The target is an SCP2 domain-containing protein from Pseudomonadota, and the sequence used here may represent just one of its domains. The binding site combines helices, strands and loops, with hydrophobic side chains lying among several acidic ones.

Target sequence: MSRPAKYVQGSPGWFDMIGALLCEAIAQEGPDPHLEWSFVERYSDGFELAPGLIQGIRLDIRSGEARYRVGVGREEAGDATVDVTSATARELNRLPQAEPGFDRMMAAALAAGSLRIEGDLTPIAAALSKTHDEIVARTV

The binder is an antibody Fv, with a heavy chain (HC) and a light chain (LC).

Starting sequences: VH: EVQLQESGPGLVKPGGSLSLSCAASGFLLRNFIMSWVRQTPERGLEWVAYISQTGKKKYAPSTVKGRFTVSRDNAKNTLYLQMNSLTSEDTAVYYCAAGVEYAGYPKYYWGQGTLVTVSS VL: DIQMTQSPASLSASVGDRVTITCRASENVYKKLAWYQQKPGKSPKLLVYNADSLYEGVPSRFSGSGSGTDFSLTISSLQPEDFATYYCQHLHRVPYTFGSGTKLEIK

Here is the predicted structure of the unmutated complex.
């Protein structure tokens, strides 16, 4: 049994891995075929991956299908938007969900504003929860 | 310590108005979807409204006639429910609730509830 | 509106029993379902979210299952503190309706 490939935190390949995992998780859940919804997560201090696109990911659910794009505009927003500093994202992605440090780091980041959540994440919440530990395992 | 605390109980005559508040402590409201839920012995738990972190509002059909308005003041860490044109059918215990779920971090909090009585 | 039908409406059981409570949605709510416990004079307490995820601090004897329209809450070995009323709620689309409740009483 081979080990899964690992990706450098915040690289284009890393975001591509995240998008693939999320789309797969959403497909397995069987989303509402009438759902039209969008999600953006970006690094508030992100550098450009391409002209006009900083570190981040956009995910769209249209007619029950999820698709994603690596890189987002600095002002780009979805129906739900997450802003996180690259340092906070790196720390959270070293921590499996069951670690007591994960809960504490998340709470501290929300209180400090280094992680901000806008909008209703319900359409993606289960997928985010089910993929977090796999993302941690594939991150360097 | 995390708490949600609704305003004290209210008594109002039919046709009257009442404003409820819900103060949050131990966490920043701005990161949470906020909701109002009410309860009676006859009808059980009934979702009333929610308001997103950015102020997007949704209401149960029973409030479609514009009688109830949910709002939030993130700077004051407080949720509000304005209730107008009240009838005896609005008598209930009203709860505020907060929720967020992100990347394996589910947090859901409920207030203690406050009794609203609409009676002549 | 999506109707949530809970059964049974009431249930008598003894400490140590395995108890299962069911909830049926009138249409597909996927896994967007929560279970709550409520004791007299108290607010609801979340037990299970996303149909089968146990909320923090909830004892492992509680479990949820199901997807689509049919959902269950199981208590594997009933304890004295578990006598309460249990509610389901879907979170698929507004209004986020609750079931009518299942009152669990000591036999």
């Amino acid at each position: 049994m081979s080990r899964p490939a690992k990706y450098v935190q915040g690289s284009p390949g890393w975001f591509d891995m995240i998008g693939a995992l999320l789309c797969e998780a959403i497909a397995q859940e069987g989303p509402d075929p009438h759902l039209e919804w969008s999600f953006v997560e970006r690094y508030s201090d992100g550098f450009e991956l391409a002209p006009g696109l900083i570190q981040g990911i956009r995910l769209d659910i249209r007619s029950g299908e999820a698709r994603y794009r690596v890189g987002v505009g600095r002002e780009e927003a979805g129906d739900a938007t997450v802003d996180v500093t690259s340092a906070t994202a790196r720390e959270l992605n070293r921590l499996p969900q069951a670690e007591p440090g994960f809960d504490r780091m998340m709470a501290a980041a929300l209180a400090a504003g280094s992680l901000r959540i806008e909008g209703d994440l319900t359409p993606i919440a289960a997928a985010l929860s089910k993929t977090h530990d796999e993302i941690v395992a594939r991150t360097v | 310590e995390v708490q949600l605390q609704e305003s004290g109980p209210g008594l109002v005559k039919p046709g009257g108005s009442l404003s409820l508040s819900c103060a949050a402590s131990g966490f920043l409201l701005r990161n949470f979807i906020m909701s109002w839920v009410r309860q009676t012995p006859e009808r059980g738990l009934e979702w009333v409204a929610y308001i997103s972190q950015t102020g997007k509002k949704k209401y149960a059909p029973s409030t479609v006639k514009g009688r109830f308005t949910v709002s939030r003041d993130n700077a004051k860490n407080t949720l509000y429910l304005q209730m107008n044109s009240l009838t005896s059918e609005d008598t209930a215990v009203y709860y505020c609730a907060a929720g967020v779920e992100y990347a394996g971090y589910p947090k859901y909090y409920w207030g203690q509830g406050t009794l609203v009585t609409v009676s002549s | 509106d999506i109707q949530m039908t809970q059964s049974p409406a009431s249930l008598s059981a003894s400490v140590g029993d395995r108890v299962t409570i069911t909830c049926r949605a009138s249409e597909n709510v996927y896994k967007k379902l929560a279970w709550y416990q409520q004791k007299p004079g108290k607010s609801p307490k979340l037990l299970v979210y996303n149909a089968d995820s146990l909320y923090e601090g909830v004892p492992s004897r509680f479990s949820g299952s199901g997807s689509g329209t049919d959902f269950s809450l199981t208590i594997s070995s009933l304890q004295p503190e578990d006598f309460a009323t249990y509610y389901c709620q879907h979170l698929h689309r507004v209004p986020y309706t609750f079931g009518s409740g299942t009152k669990l009483e000591i036999k």

Numbering runs sequentially along each chain rather than by an antibody scheme. Binder residues are marked HC or LC, and unmarked residues belong to the target. All structures and outcomes here are computed, and none has been checked by experiment.

At the outset, the third HC loop lies against the target's helices, the second meets Glu118 and Gly119, and the first touches Leu110 and Ala111. The LC reaches the loop around Asp32. Each step modifies the running best, which is initially this design.

The first step is HC I33W + LC L91T. Our calculations indicate that it strongly disfavors complex formation. HC Ile33 rests against Asp120 and LC Leu91 grazes Thr122, whereas the variant cannot be placed reliably on the target. The bulky tryptophan may crowd the Asp120 loop, although either replacement could be responsible.

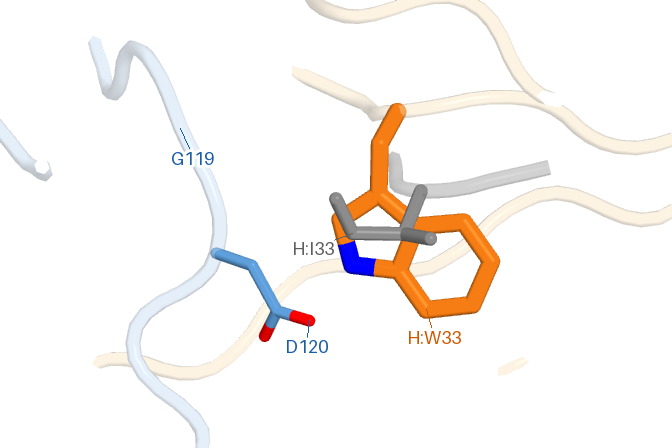
HC I33W beside Gly119 and Asp120, with the old side chain in gray, the new one in orange and target residues in blue. Here and below, any dashes link polar atoms that lie close in one sampled model; only those that persist from model to model count as bonds in the text.

Under HC T54S + LC Y96R, interaction with the target is predicted to be favored. HC Thr54 only packs against Glu118, while serine hydrogen-bonds to it through both backbone and side chain. LC Tyr96 has no steady partner, while arginine forms a salt bridge with Asp120. Both suit this acidic stretch, though their contributions are not separated. The variant becomes the running best.

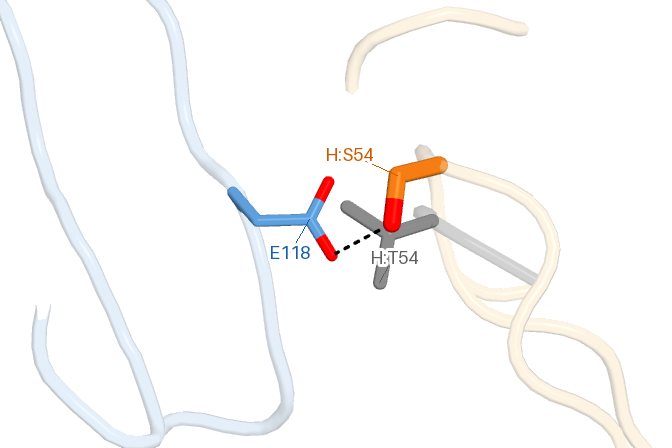
HC T54S beside Glu118.

Against the running best, HC S54N + HC Y102H + LC R96S is expected to lose on binding by a wide margin. No dependable complex emerges. The step alters both newly gained polar contacts and removes HC Tyr102, which hydrogen-bonds to Glu41 from a pocket lined by Val82, Met106, Leu115, Ile117, Leu121 and Leu128. The smaller, more polar histidine probably fills that pocket poorly, but the blame cannot be apportioned.

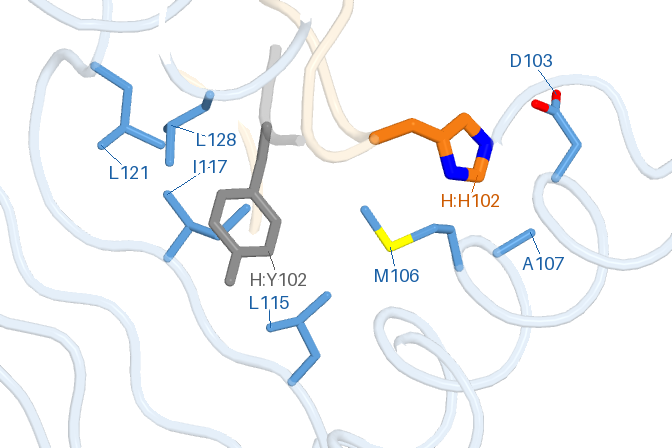
HC Y102H laid onto the earlier design's pose, near Met106, Leu115, Ile117, Leu121 and Leu128.

The model suggests that HC S52E leaves affinity higher than before. This is surprising, since HC Ser52 hydrogen-bonds to Glu118 and glutamate brings a like charge near it. LC His92 also loses a hydrogen bond to Asp32. However, the longer side chain packs against Gly119, and HC Tyr50 gains a hydrogen bond to Asp120, which together may outweigh the costs. The replacement is carried forward.

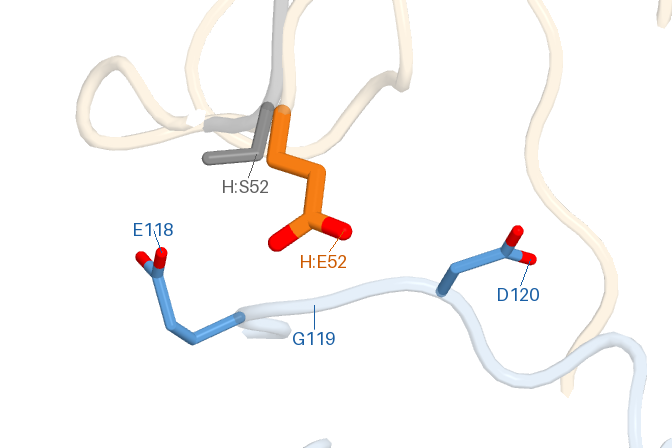
HC S52E beside Glu118, Gly119 and Asp120.

Our calculations indicate that HC G104P strongly disfavors complex formation. The backbone of HC Gly104 hydrogen-bonds to Ser129. Proline packs against Gln97, Phe102 and His132 instead, and HC Glu101 also loses its bond to Ser129. With a rigid ring and no amide hydrogen, proline probably cannot reproduce the close backbone approach of glycine.

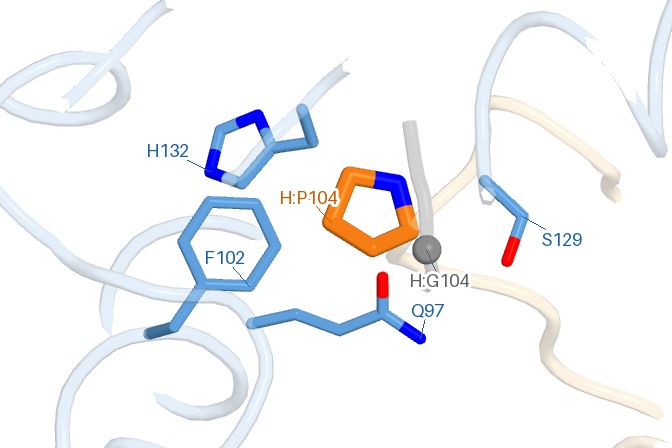
HC G104P among Gln97, Phe102, Ser129 and His132.

With HC E101F, the predicted interaction is essentially unaffected. HC Glu101 lies against Ala125 and hydrogen-bonds to Ser129, whereas phenylalanine packs on both and on Leu128. Added nonpolar contact seems to offset the lost bond, and the running best keeps its glutamate.

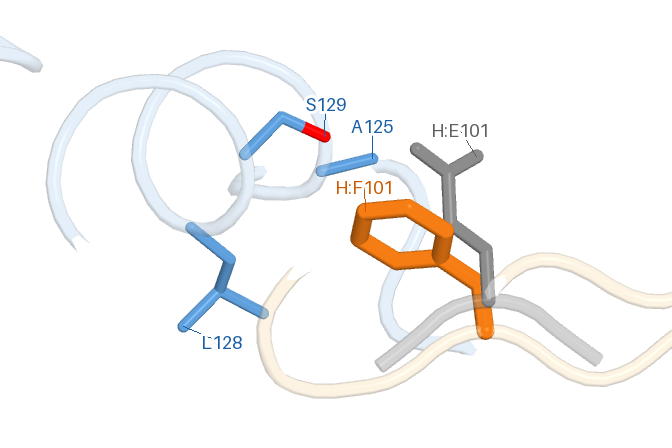
HC E101F beside Ala125, Leu128 and Ser129.

HC E52N + HC S54T + HC G99R likely ties with the running best on predicted binding. HC Arg99 forms a salt bridge with Asp120 and a hydrogen bond to Thr122, where glycine had no steady contact. Meanwhile HC Asn52 scarcely reaches Gly119, HC Thr54 gives up the hydrogen bonds to Glu118, and those from HC Asn31, HC Tyr50 and LC Arg96 to Leu110, Asp120 and Thr122, respectively, disappear. Gains and losses appear to cancel, and nothing is kept.

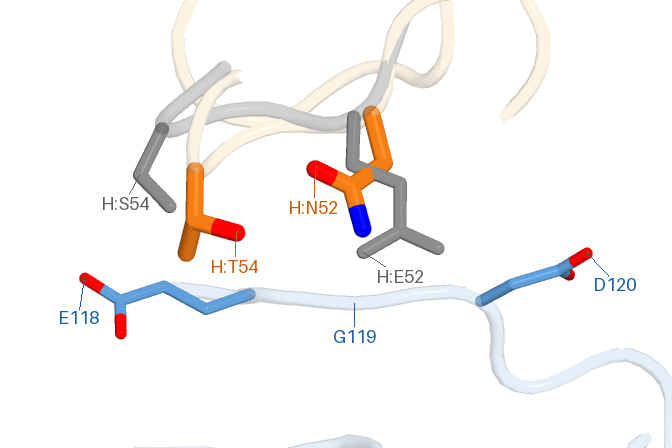
HC E52N + HC S54T near Glu118, Gly119 and Asp120.

The model suggests that HC G104L leaves affinity lower than before. Leucine packs against Gln97, Phe102, Ser129 and His132, but the backbone bond to Ser129 goes, as do the hydrogen bonds of HC Tyr50 and HC Glu101. Leucine retains an amide hydrogen, so its resemblance to the proline result suggests that side-chain bulk itself is unwelcome here.

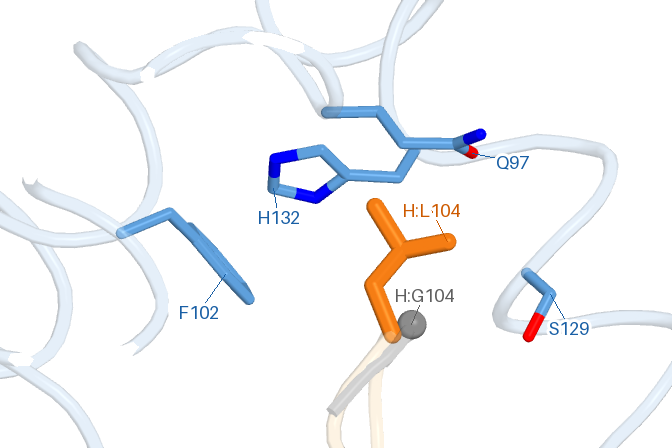
HC G104L among Gln97, Phe102, Ser129 and His132.

Our calculations indicate that HC R30H + HC N31V + HC Y50N disfavors complex formation. In the running best, HC Arg30 hydrogen-bonds to the backbone of Leu110 and Ala111, HC Asn31 to that of Leu110 and Ile117, and HC Tyr50 to Asp120. Among the new residues, only valine keeps a steady contact, against Leu110. Removing the repulsion between HC Arg30 and Arg116 apparently does not repay the lost bonds.

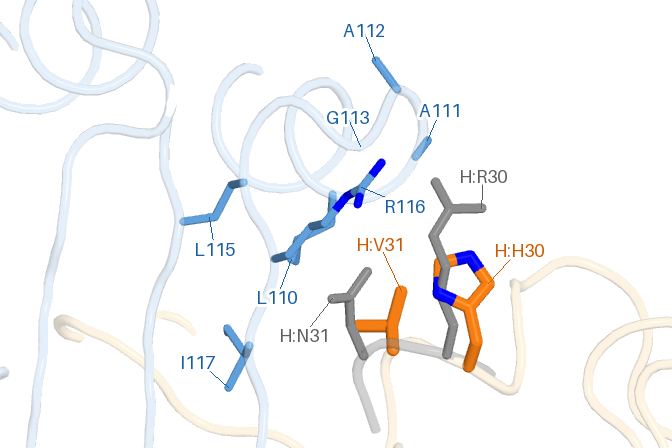
HC N31V + HC R30H near Leu110, Ala111, Arg116 and Ile117.

Under HC Q53W + HC Y102K, interaction is expected to be heavily disfavored. The model finds no convincing way to seat this variant. Tryptophan replaces a glutamine that fits against Ile117 and Glu118 and hydrogen-bonds to the Gly119 backbone. Lysine would bring a charge into the largely hydrophobic pocket of HC Tyr102. Either could plausibly disrupt the interface.

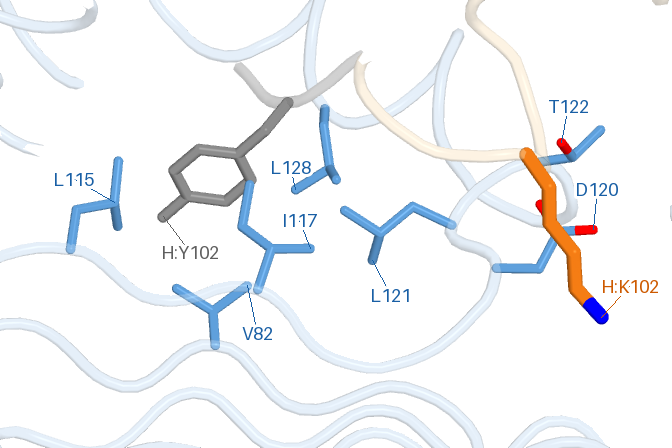
HC Y102K laid onto the earlier design's pose, near Val82, Leu115, Ile117, Leu121 and Leu128.

Against the running best, HC E52G loses on computed binding. Glycine removes the like charge near Glu118, but also the packing against Gly119, and HC Glu101 loses its bond to Ser129. This supports the inference that the reach of HC Glu52 is worth more than its charge costs.

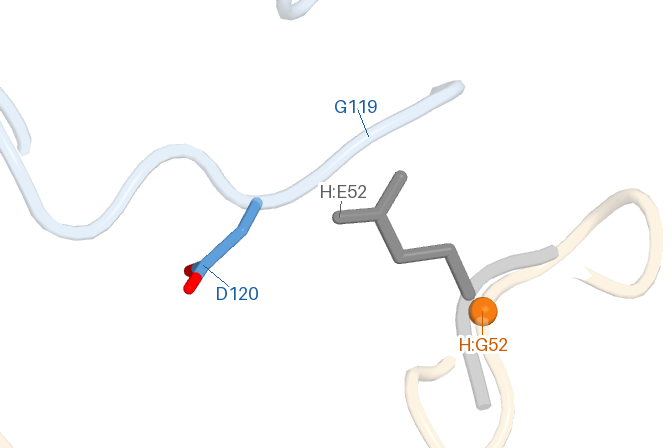
HC E52G beside Gly119 and Asp120.

The model suggests that HC V100I + HC P106K + LC K32L raises affinity. HC Val100 only brushes Ile117, whereas the longer isoleucine packs against both Ile117 and Leu110. LC Leu32 touches Thr122 as lysine did, and HC position 106 has no steady contact before or after. Fuller hydrophobic packing is a plausible cause, though not an isolated one. The gain comes despite lost hydrogen bonds from HC Glu101 to Ser129 and LC Arg96 to Thr122, and all three replacements enter the running best.

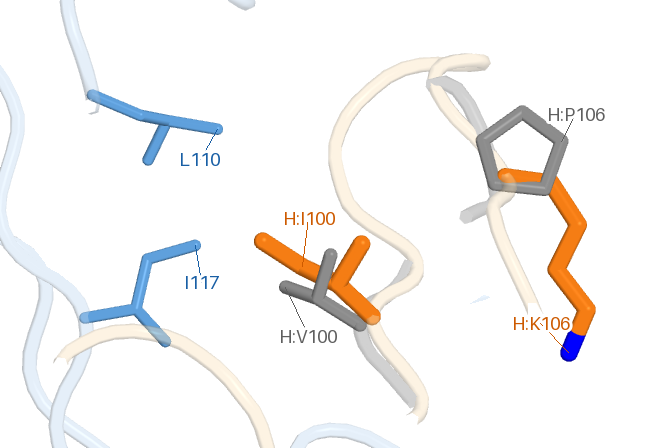
HC V100I + HC P106K, shown with Leu110 and Ile117.

Our calculations indicate that LC L91Q is neutral toward complex formation. Leucine and glutamine both make only glancing contact with Thr122, so the change in polarity probably has little to act on. It is not retained.

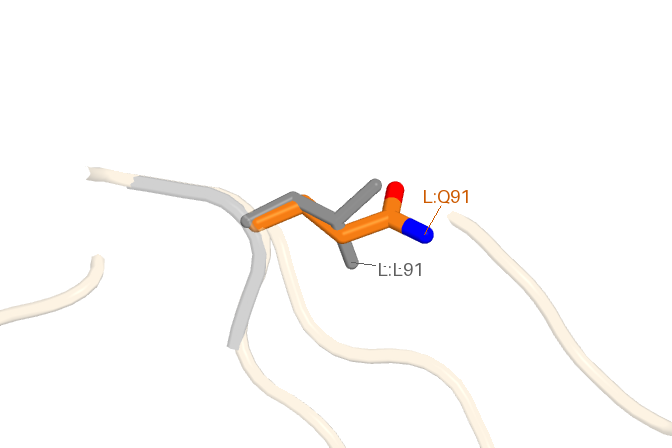
LC L91Q, with no target residue close enough to be drawn.

With HC A103Q, predicted binding stays much as it is. HC Ala103 lightly touches Gln97, Phe102, Met106, Leu128, Ser129 and His132. The glutamine variant forms a backbone hydrogen bond to Gln97, while HC Tyr105 loses contact with Phe102. The exchange appears even, and alanine stays.

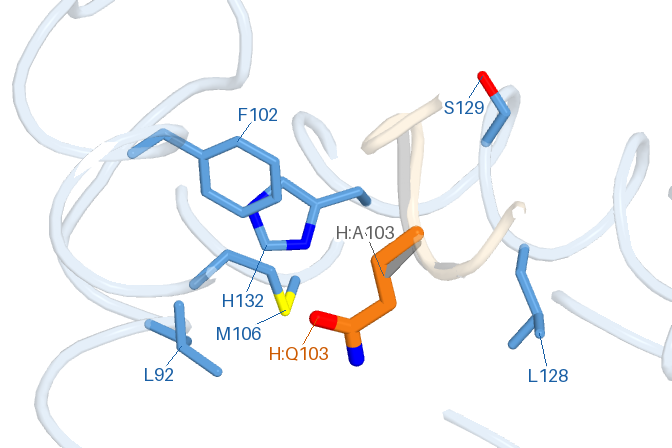
HC A103Q near Phe102, Met106, Leu128, Ser129 and His132.

HC Y102F + HC G104L + HC Y105W is predicted to bind less well than the running best. Lacking a hydroxyl, HC Phe102 cannot bond to Glu41, and it also loses contact with Leu115, Ile117 and Leu121. HC Leu104 again forfeits the backbone bond to Ser129. HC Trp105 preserves the tyrosine's packing and adds a hydrogen bond to Asp103. Because HC G104L was unfavorable alone, the cost of the aromatic replacements remains uncertain.

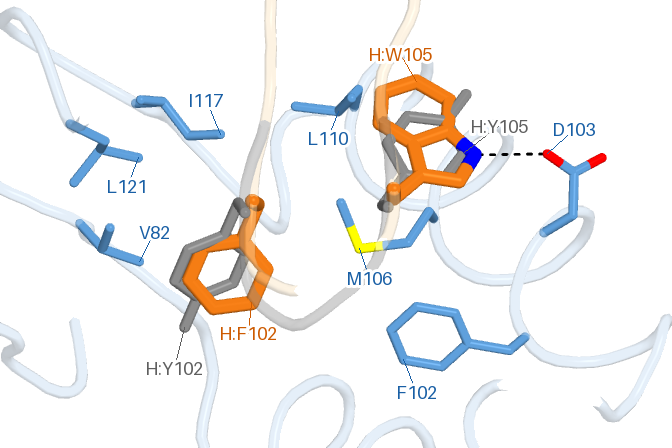
HC Y102F + HC Y105W near Val82, Phe102, Asp103, Met106 and Leu110.

The model suggests that HC A103P lowers affinity. Proline packs more firmly than alanine against Leu128, Ser129 and His132, but neighboring HC Tyr102 loses its bond to Glu41 and its contacts with Leu115 and Leu121. Since glutamine is tolerated here, the likely problem is a backbone constraint that shifts the tyrosine in its pocket.

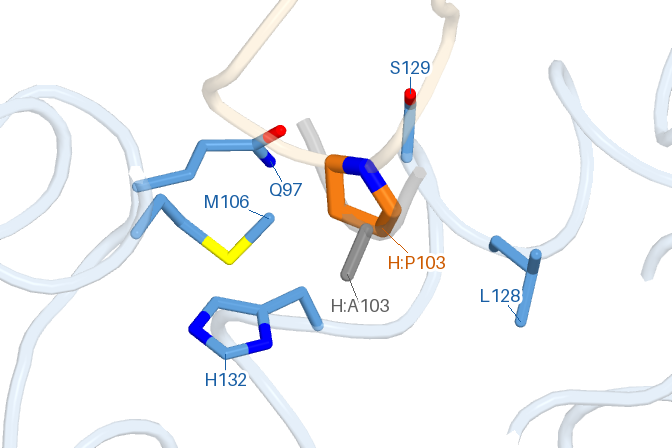
HC A103P among Gln97, Met106, Leu128, Ser129 and His132.

Our calculations indicate that HC S54I is neutral toward complex formation, and serine stays. Isoleucine exchanges the hydrogen bonds to Glu118 for packing against it. Those bonds thus seem dispensable, which hints that LC Y96R supplied much of the earlier gain made together with HC T54S.

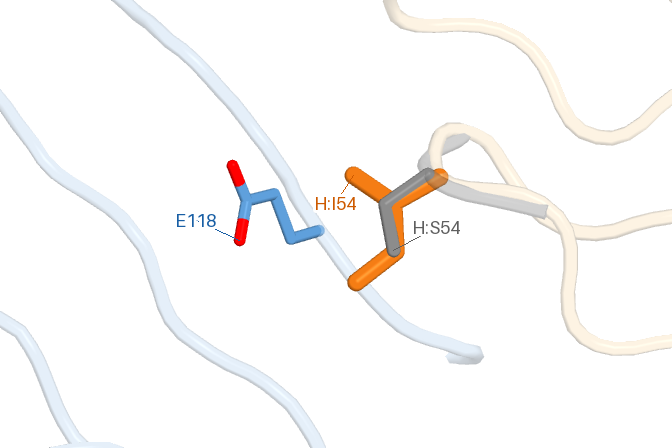
HC S54I beside Glu118.

The best design overall carries HC S52E + HC T54S + HC V100I + HC P106K + LC K32L + LC Y96R. It is predicted to bind far better than the starting design, with a confidently modelled interface.

Final sequences: VH: EVQLQESGPGLVKPGGSLSLSCAASGFLLRNFIMSWVRQTPERGLEWVAYIEQSGKKKYAPSTVKGRFTVSRDNAKNTLYLQMNSLTSEDTAVYYCAAGIEYAGYKKYYWGQGTLVTVSS VL: DIQMTQSPASLSASVGDRVTITCRASENVYKLLAWYQQKPGKSPKLLVYNADSLYEGVPSRFSGSGSGTDFSLTISSLQPEDFATYYCQHLHRVPRTFGSGTKLEIK

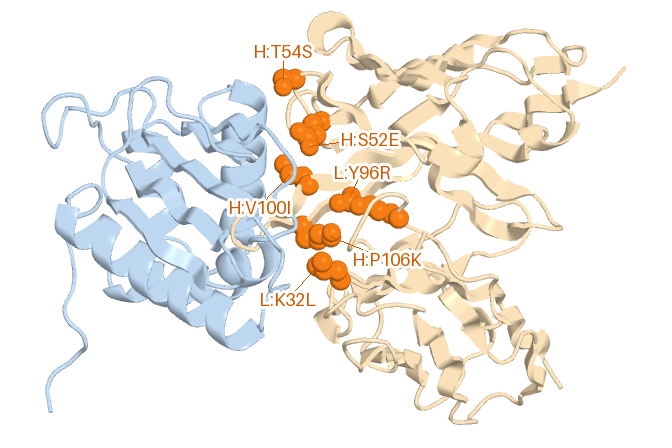
The whole final complex, with the target in pale blue, the binder in pale orange and side chains that differ from the start as orange spheres.

For this target, the predictions favor an interface built around the third HC loop. HC Tyr102 fills the hydrophobic pocket and reaches Glu41 with its hydroxyl. It was never replaced alone, but every variant that changed or displaced it fared worse. Around it, the favored design has an aliphatic side chain at HC 100 against Leu110 and Ile117, glycine at HC 104 beside Ser129, an aromatic ring at HC 105 against Met106 and Leu110, and HC Lys107 paired with Asp103.

Along the stretch from Glu118 to Asp120, the predictions favor a positive charge at LC 96, hydrogen-bonding side chains at HC 50 and 53, and enough length at HC 52 to reach Gly119. The polar groups of HC Arg30 and HC Asn31 also seem worth keeping, while HC 54, HC 101 and LC 91 tolerate changes in polarity. The models argue against bulk at HC 104 and proline at HC 103 or 104 and, less certainly, against histidine or lysine at HC 102 and tryptophan at HC 33 or 53.